Design review of a minibinder against a bacterial ATP-grasp domain-containing protein

The target is an ATP-grasp domain-containing protein from Bacteria.

Target sequence: MQEINILFSSVGRRVELVNAFREASRNLNIKSNLIGIDIDELAPALKFVDKAYKVPPIFSEDFIPRVIEICRIERVSLIIPTLDTELLKYSKNKELIKRVCGAKVMVSEEETISIIRDKIKTHNFLKEKEFDVPKLITDKDIDNKDYRFPLFIKPLDGSSSINNFKINSEKELDFFKTYVKNPIIQEFINGDEYCVDVFSDFDGNVITIVPKLRIAHRGGEITKAKVIKDSEIMMVGKRLVKTLKLVGESNFDCIRSGNTIKIIEINGRFAGGSPISFKAGANSPENLYKIFLGEKLRYNEKFKDGVIALRFDSAVFI

Starting design: SLEELEKEFKKASEIFIDKLTEFNERKERGDYTDEEEEEEKEEVRKLFQKVVELLEKIKKAQQ

Backbone model:
Amino acid sequence: MQEINILFSSVGRRVELVNAFREASRNLNIKSNLIGIDIDELAPALKFVDKAYKVPPIFSEDFIPRVIEICRIERVSLIIPTLDTELLKYSKNKELIKRVCGAKVMVSEEETISIIRDKIKTHNFLKEKEFDVPKLITDKDIDNKDYRFPLFIKPLDGSSSINNFKINSEKELDFFKTYVKNPIIQEFINGDEYCVDVFSDFDGNVITIVPKLRIAHRGGEITKAKVIKDSEIMMVGKRLVKTLKLVGESNFDCIRSGNTIKIIEINGRFAGGSPISFKAGANSPENLYKIFLGEKLRYNEKFKDGVIALRFDSAVFI
Amino acid sequence: SLEELEKEFKKASEIFIDKLTEFNERKERGDYTDEEEEEEKEEVRKLFQKVVELLEKIKKAQQ
């Protein structure tokens, strides 16, 4: 029986994700220790792993050395970065990590991460590759009043829907343009919002694509969702994975407005709502274990259509 | 040569890991003054930087 140990980096509140891997290893009868690391020793998911470590901040030059040490101690097979802000550091160091401690890092290449972590680079790349994206409103467009309300404004370097605003008037535009730091302004897209989970193997072969209609969210994280087998969104997802060379688990947000599908954002790690896809039958944790056992997976659409997820808060007491 | 660089990389990696493990064990025991801890941490950082530099040389030699 092969032992496959998993390290969740910056695991935070990702209790559902940790539990999904534990369930997958049990279902596949695989010996797997789950390790969690976080800067915050009170991160809830640390209570759900087999071994927990407090680590330096991601930006510290001591972070990667500490990760390498933990991976050697715990004989880690796979590192799963869970936080957007750490992806570039892991992508830059994944060969080093593999060479020094043997652990594989589930992260896309540095070029890919550099694009998807930058809202302007993402927009320009997707537009160049002929994906549909919201129109950017430049400073020149604003000076010339070459736009039409409603508009949407968000921080260039923000996340989790923080300081994102719909703009309905010139007065609101003037206010929010100064209120939002380093703003990006775009057309507002009225339509159905989706978070789409995508999973590929380490060679970039697409395995699953799961559109999730966003019914409700809190801080940008889905709280109520419905799995929808939308073939056009799934086709966009397959093309996106190939074009960006996404590896492992990623997700993208899009808005379906009539016949258009406009890509809003791409995230190179498990979505907060990714367990919804697992429960629907697109079980990325099981697929990862199977890949490590040497199984070659193929694209499939066997997940259940119409699954509704209703997420809620819980707590662990210590 | 590439073979020589690979040998140096392996040796440097082992030295780095051994030193880092020793450092963290002694830190957990409380063996260091603040000044001693910072000095040892900097030594570990230098060893890590050497590992990184050797990997970059290997990558260049493979081009």

All structures and binding effects described here come from computation, and none has been measured.

The first mutant is I17L, in the binder's first helix, where the isoleucine rests against the target's R72 and V100. Predicted affinity is much higher, and this becomes the running best. The leucine keeps those contacts and also reaches the target's I68 and E69. Nearby, binder D18 forms a salt bridge with R72, binder T21 hydrogen bonds to E69 and binder F9 meets V100, although binder N24 no longer lies as closely against E69. Leucine branches farther from the backbone than isoleucine, which may let the helix settle more snugly onto this surface.

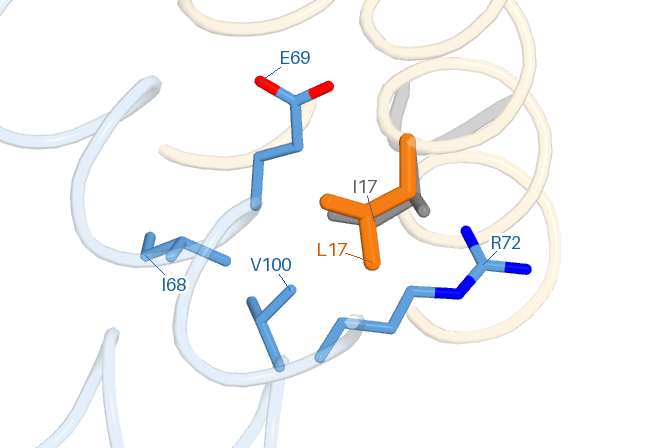
I17L, with the old side chain in gray, the new one in orange, and the target's I68, E69, R72 and V100 in blue. Throughout, dashed lines are the polar contacts of just the one model drawn; the discussion ignores those that don't recur across predictions.

F48A shortens a phenylalanine in the second helix that covers the target's I64, P65 and L96. The mutant is expected to be a far weaker binder and is dropped. The model can no longer place it on the target with confidence. A methyl group probably leaves bare the hydrophobic patch that the ring covered.

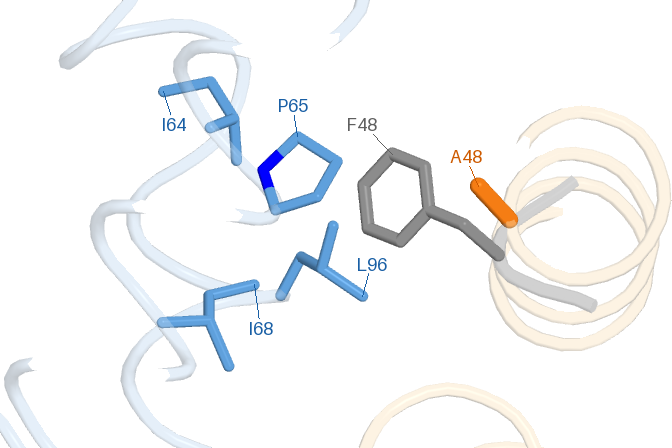
F48A beside the target's I64, P65, I68 and L96.

N24H changes a first-helix asparagine that hydrogen bonds to the target's E69. This mutant is predicted to bind more tightly, so the running best is now I17L/N24H. Histidine preserves the hydrogen bond and lays its ring against both E69 and the target's R66. The gain likely comes from covering more surface while still offering the carboxylate a polar partner.

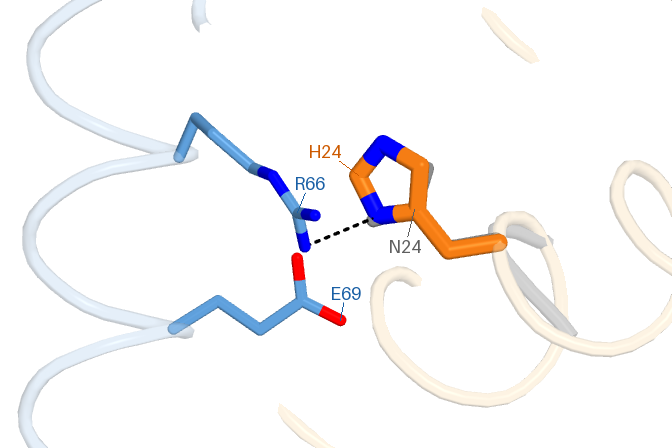
N24H with the target's R66 and E69.

F16Y adds a hydroxyl to a first-helix ring that sits on the target's P65. The edit is predicted to be very damaging and is not kept. The tyrosine lies against the target's V100 instead, and binder S13, L17 and L20 lose touch with V100, I68 and P65, respectively. The site seems to have little tolerance for a polar group, which would be costly to bury among nonpolar side chains.

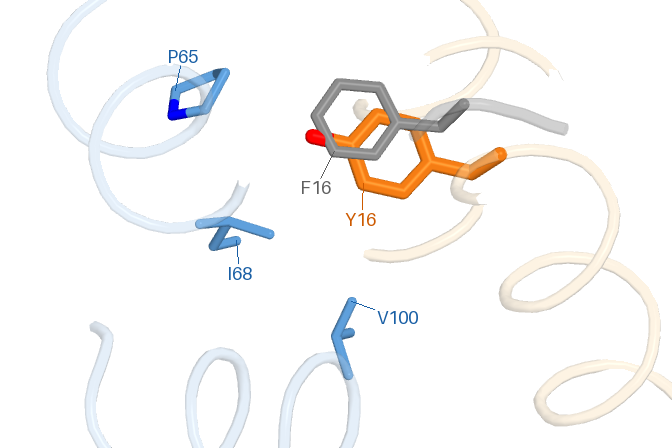
F16Y among the target's P65, I68 and V100.

In the second helix, V51G removes a side chain that only grazes the target's L96 and V100. Predicted affinity is far lower, and the valine stays. No reliable bound arrangement emerges for the mutant. Such light contacts hardly account for the loss, but glycine favors helices poorly and would leave a gap near F48, so the valine may matter mainly by supporting the binder's own structure.

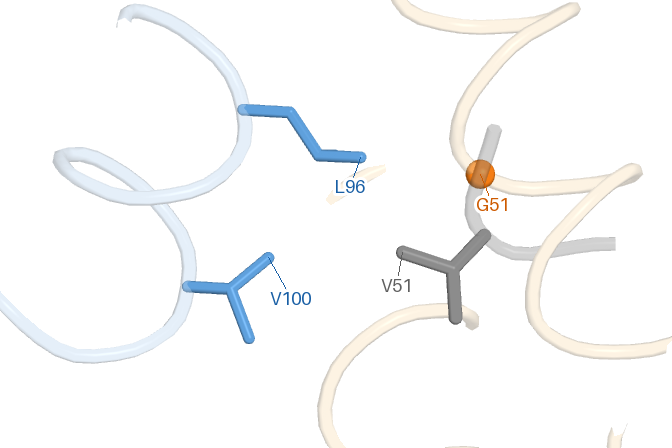
V51G near the target's L96 and V100.

S13Y puts an aromatic ring in place of a first-helix serine that touches the target's V100. It is expected to hurt badly, leaving the running best unchanged. Tyrosine still meets V100, but binder L17 parts from the target's I68, binder L20 from P65, and binder D18 from its salt bridge with R72. The ring is probably too bulky here and props the helix away from the target.

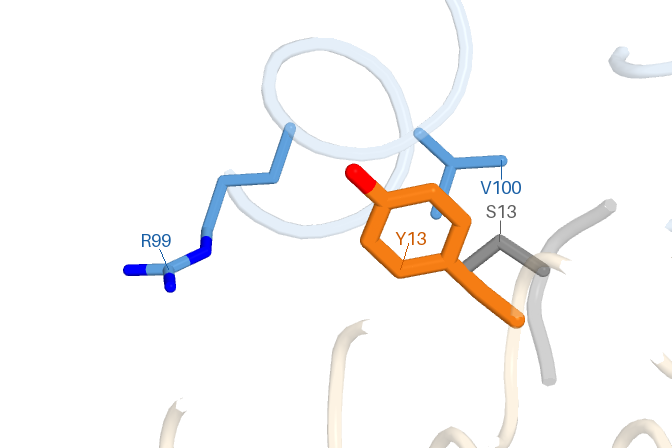
S13Y next to the target's R99 and V100.

R45E reverses the charge of a second-helix arginine that lies along the target's E61 and forms salt bridges with it and D62. The mutant is predicted to bind much more weakly and is set aside. The glutamate ends up close to those same acidic residues, so repulsion presumably takes the place of attraction.

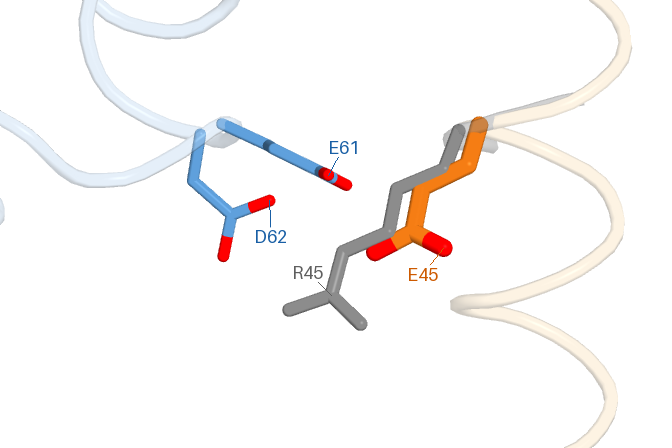
R45E facing the target's E61 and D62.

Toward the end of the second helix, I58Y replaces an isoleucine in marginal contact with the target's R99. Predicted affinity is essentially unchanged, and the edit is not adopted. The tyrosine makes fuller contact with R99, while binder E6 loses its salt bridge to that arginine. One interaction may simply offset the other.

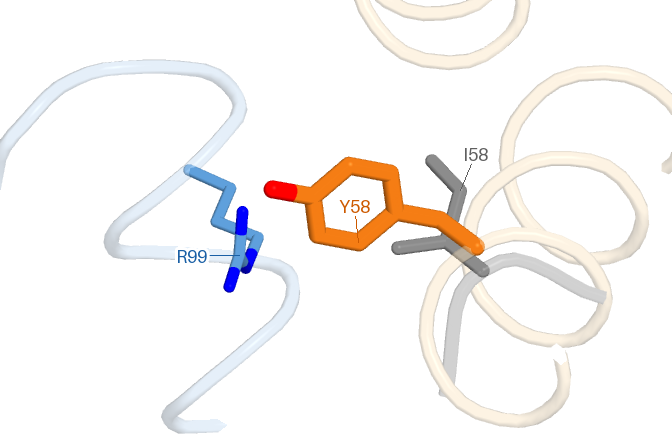
I58Y alongside the target's R99.

L20I swaps isomers at a first-helix position that leans on the target's P65 and E69. The edit is predicted to be advantageous, making I17L/L20I/N24H the running best. Isoleucine touches the same residues, and the differences appear elsewhere: binder F48 reaches the target's I68, binder E14 forms a salt bridge with R72, and binder T21 gives up its hydrogen bond to E69. The altered nonpolar shape may seat the helices a little differently, though the contacts do not single out a cause.

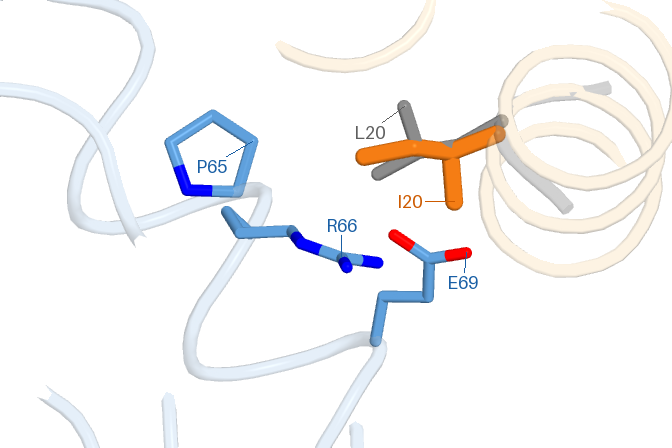
L20I with the target's P65, R66 and E69.

L55V trims a second-helix leucine that contacts the target's E95, L96 and R99. It is predicted to be tolerated but brings no gain, so leucine is retained. Valine holds on to L96 and R99 and falls short of E95. Binder Q62 picks up a hydrogen bond to R99, while binder S13 leaves V100 and binder K59 loses a salt bridge to E95. A smaller hydrophobic residue apparently covers enough of this patch.

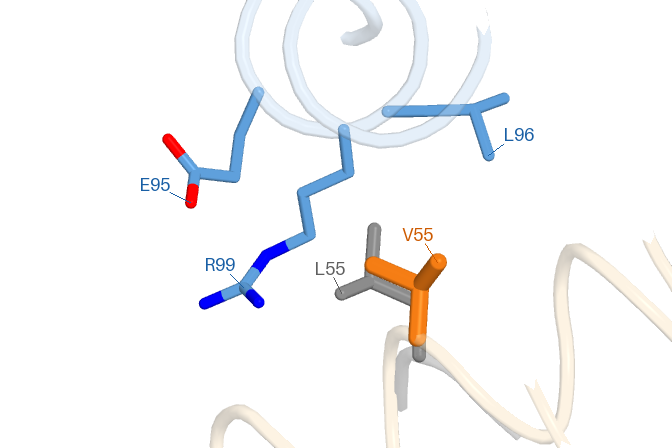
L55V beside the target's E95, L96 and R99.

K41E changes a second-helix lysine that just brushes the target's D62. The mutant is expected to be a weaker binder and is not carried forward. Its new carboxylate sits near D62, and the salt bridge from binder E14 to the target's R72 disappears. As with R45E, the likely problem is negative charge facing an acidic part of the target, even from a position that makes little direct contact.

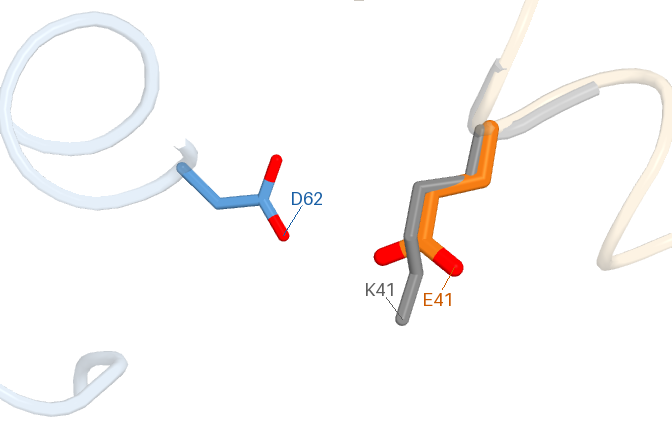
K41E near the target's D62.

E14Q neutralizes the first-helix glutamate that pairs with the target's R72. The mutant is predicted to bind about as tightly as the running best, which stays as it is. Glutamine keeps only a faint contact with the arginine. This salt bridge therefore seems to contribute little, perhaps because water competes for both charges, and it is an unlikely explanation for the effects of L20I or K41E.

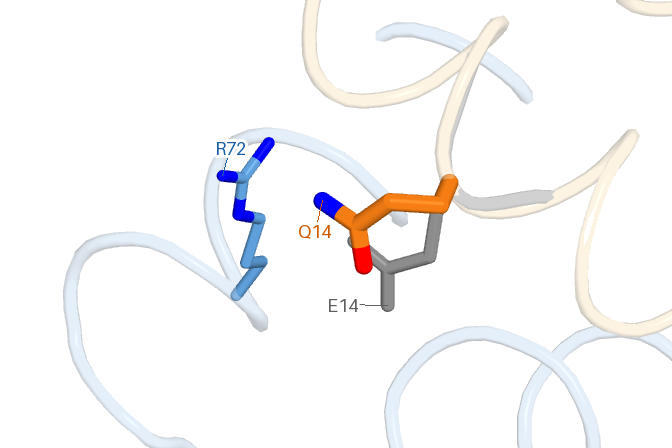
E14Q with the target's R72.

F16R returns to the phenylalanine on the target's P65, this time substituting a long, charged side chain. Predicted affinity drops sharply, and the edit is discarded. The binder adopts a different pose, in which the arginine lies against the target's E69 and forms salt bridges with it and D62. The charge probably draws the side chain toward acidic partners, and these do not appear to compensate for the lost nonpolar fit.

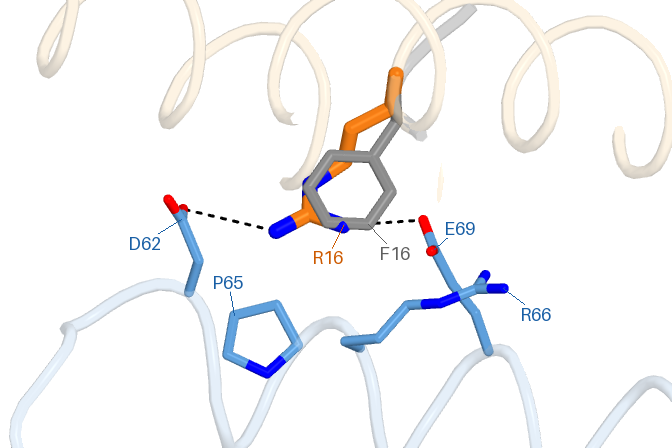
F16R with the target's D62, P65, R66 and E69, the old binder superimposed on the new pose.

F16H replaces the same P65-facing phenylalanine with a smaller, polar ring. The result is expected to be a much weaker binder, so phenylalanine stays. The pose shifts: the histidine and binder S13 hydrogen bond to the target's R72, and binder I20 also comes against it. Meanwhile binder F9 and S13 leave V100, and the E14 salt bridge breaks. Tyrosine, arginine and histidine all bring polar groups and all lose the P65 contact, which suggests that this position needs a fully nonpolar side chain.

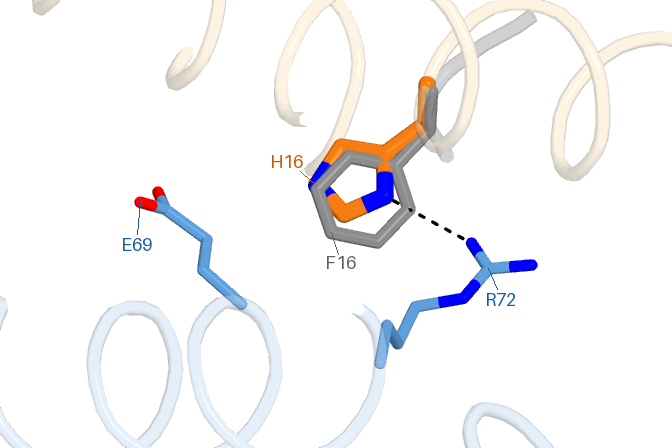
F16H with the target's E69 and R72, the old binder overlaid on the new pose.

K59R exchanges one basic residue for another late in the second helix, where the lysine runs along the target's E95 and forms a salt bridge with it. The edit is expected neither to help nor to hurt, and it is not taken up. Arginine retains the salt bridge without the close side-chain packing. Either positive group seems adequate here.

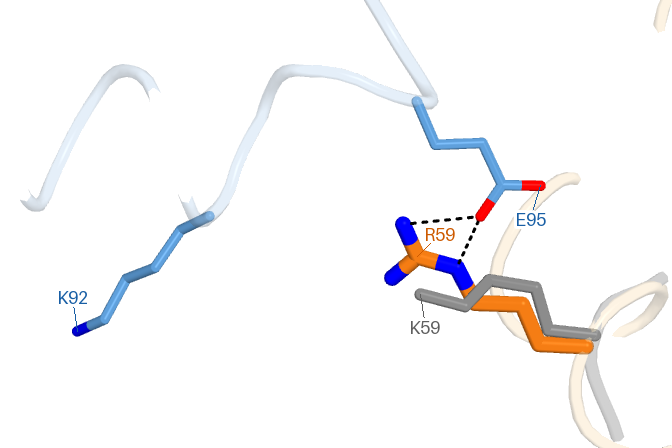
K59R near the target's K92 and E95.

I20K introduces a charge where the binder's isoleucine meets the target's P65 and E69. This is predicted to be strongly damaging, and isoleucine is kept. Lysine maintains both contacts and forms a salt bridge with E69, and binder K41 gains one with D62. However, the new charge sits close to the target's R66, binder H24 loses both its hydrogen bond and its packing with E69, and binder E14 separates from R72. Repulsion from R66 and competition with H24 probably outweigh the new ion pairs, at a position better served by leucine or isoleucine.

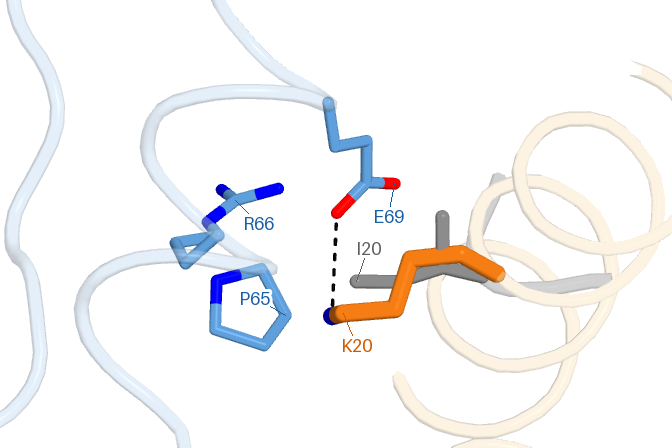
I20K among the target's P65, R66 and E69.

The best design overall is I17L/L20I/N24H. It is predicted to bind much more tightly than the starting design, and its interface is modelled with confidence.

Final design: SLEELEKEFKKASEIFLDKITEFHERKERGDYTDEEEEEEKEEVRKLFQKVVELLEKIKKAQQ

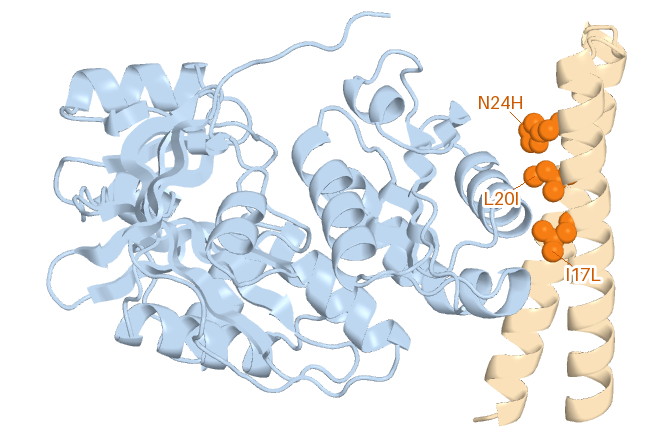
The whole final complex, with the target in pale blue, the binder in pale orange, and side chains that differ from the start as orange spheres.

The predictions favor a binder that covers the target's I64, P65, I68, L96 and V100 with well-fitted nonpolar side chains. On the binder, that means phenylalanine at 16 and 48, leucine at 17 and isoleucine at 20, with a small residue at 13, valine retained at 51, and leucine or valine at 55. Around this core, they favor histidine at 24 against the target's R66 and E69, and arginine at 45, with lysine nearby at 41, facing the acidic E61 and D62 patch. Binder positions 14, 58 and 59 look more forgiving, since the substitutions tried there leave predicted affinity about the same.

The changes predicted to be damaging are polar groups at 16, lysine at 20, a bulky ring at 13, stripping the side chain at 48 or 51, and negative charge at 41 or 45. In these models, new salt bridges and hydrogen bonds do not make up for disturbing the fit around the target's P65 and V100.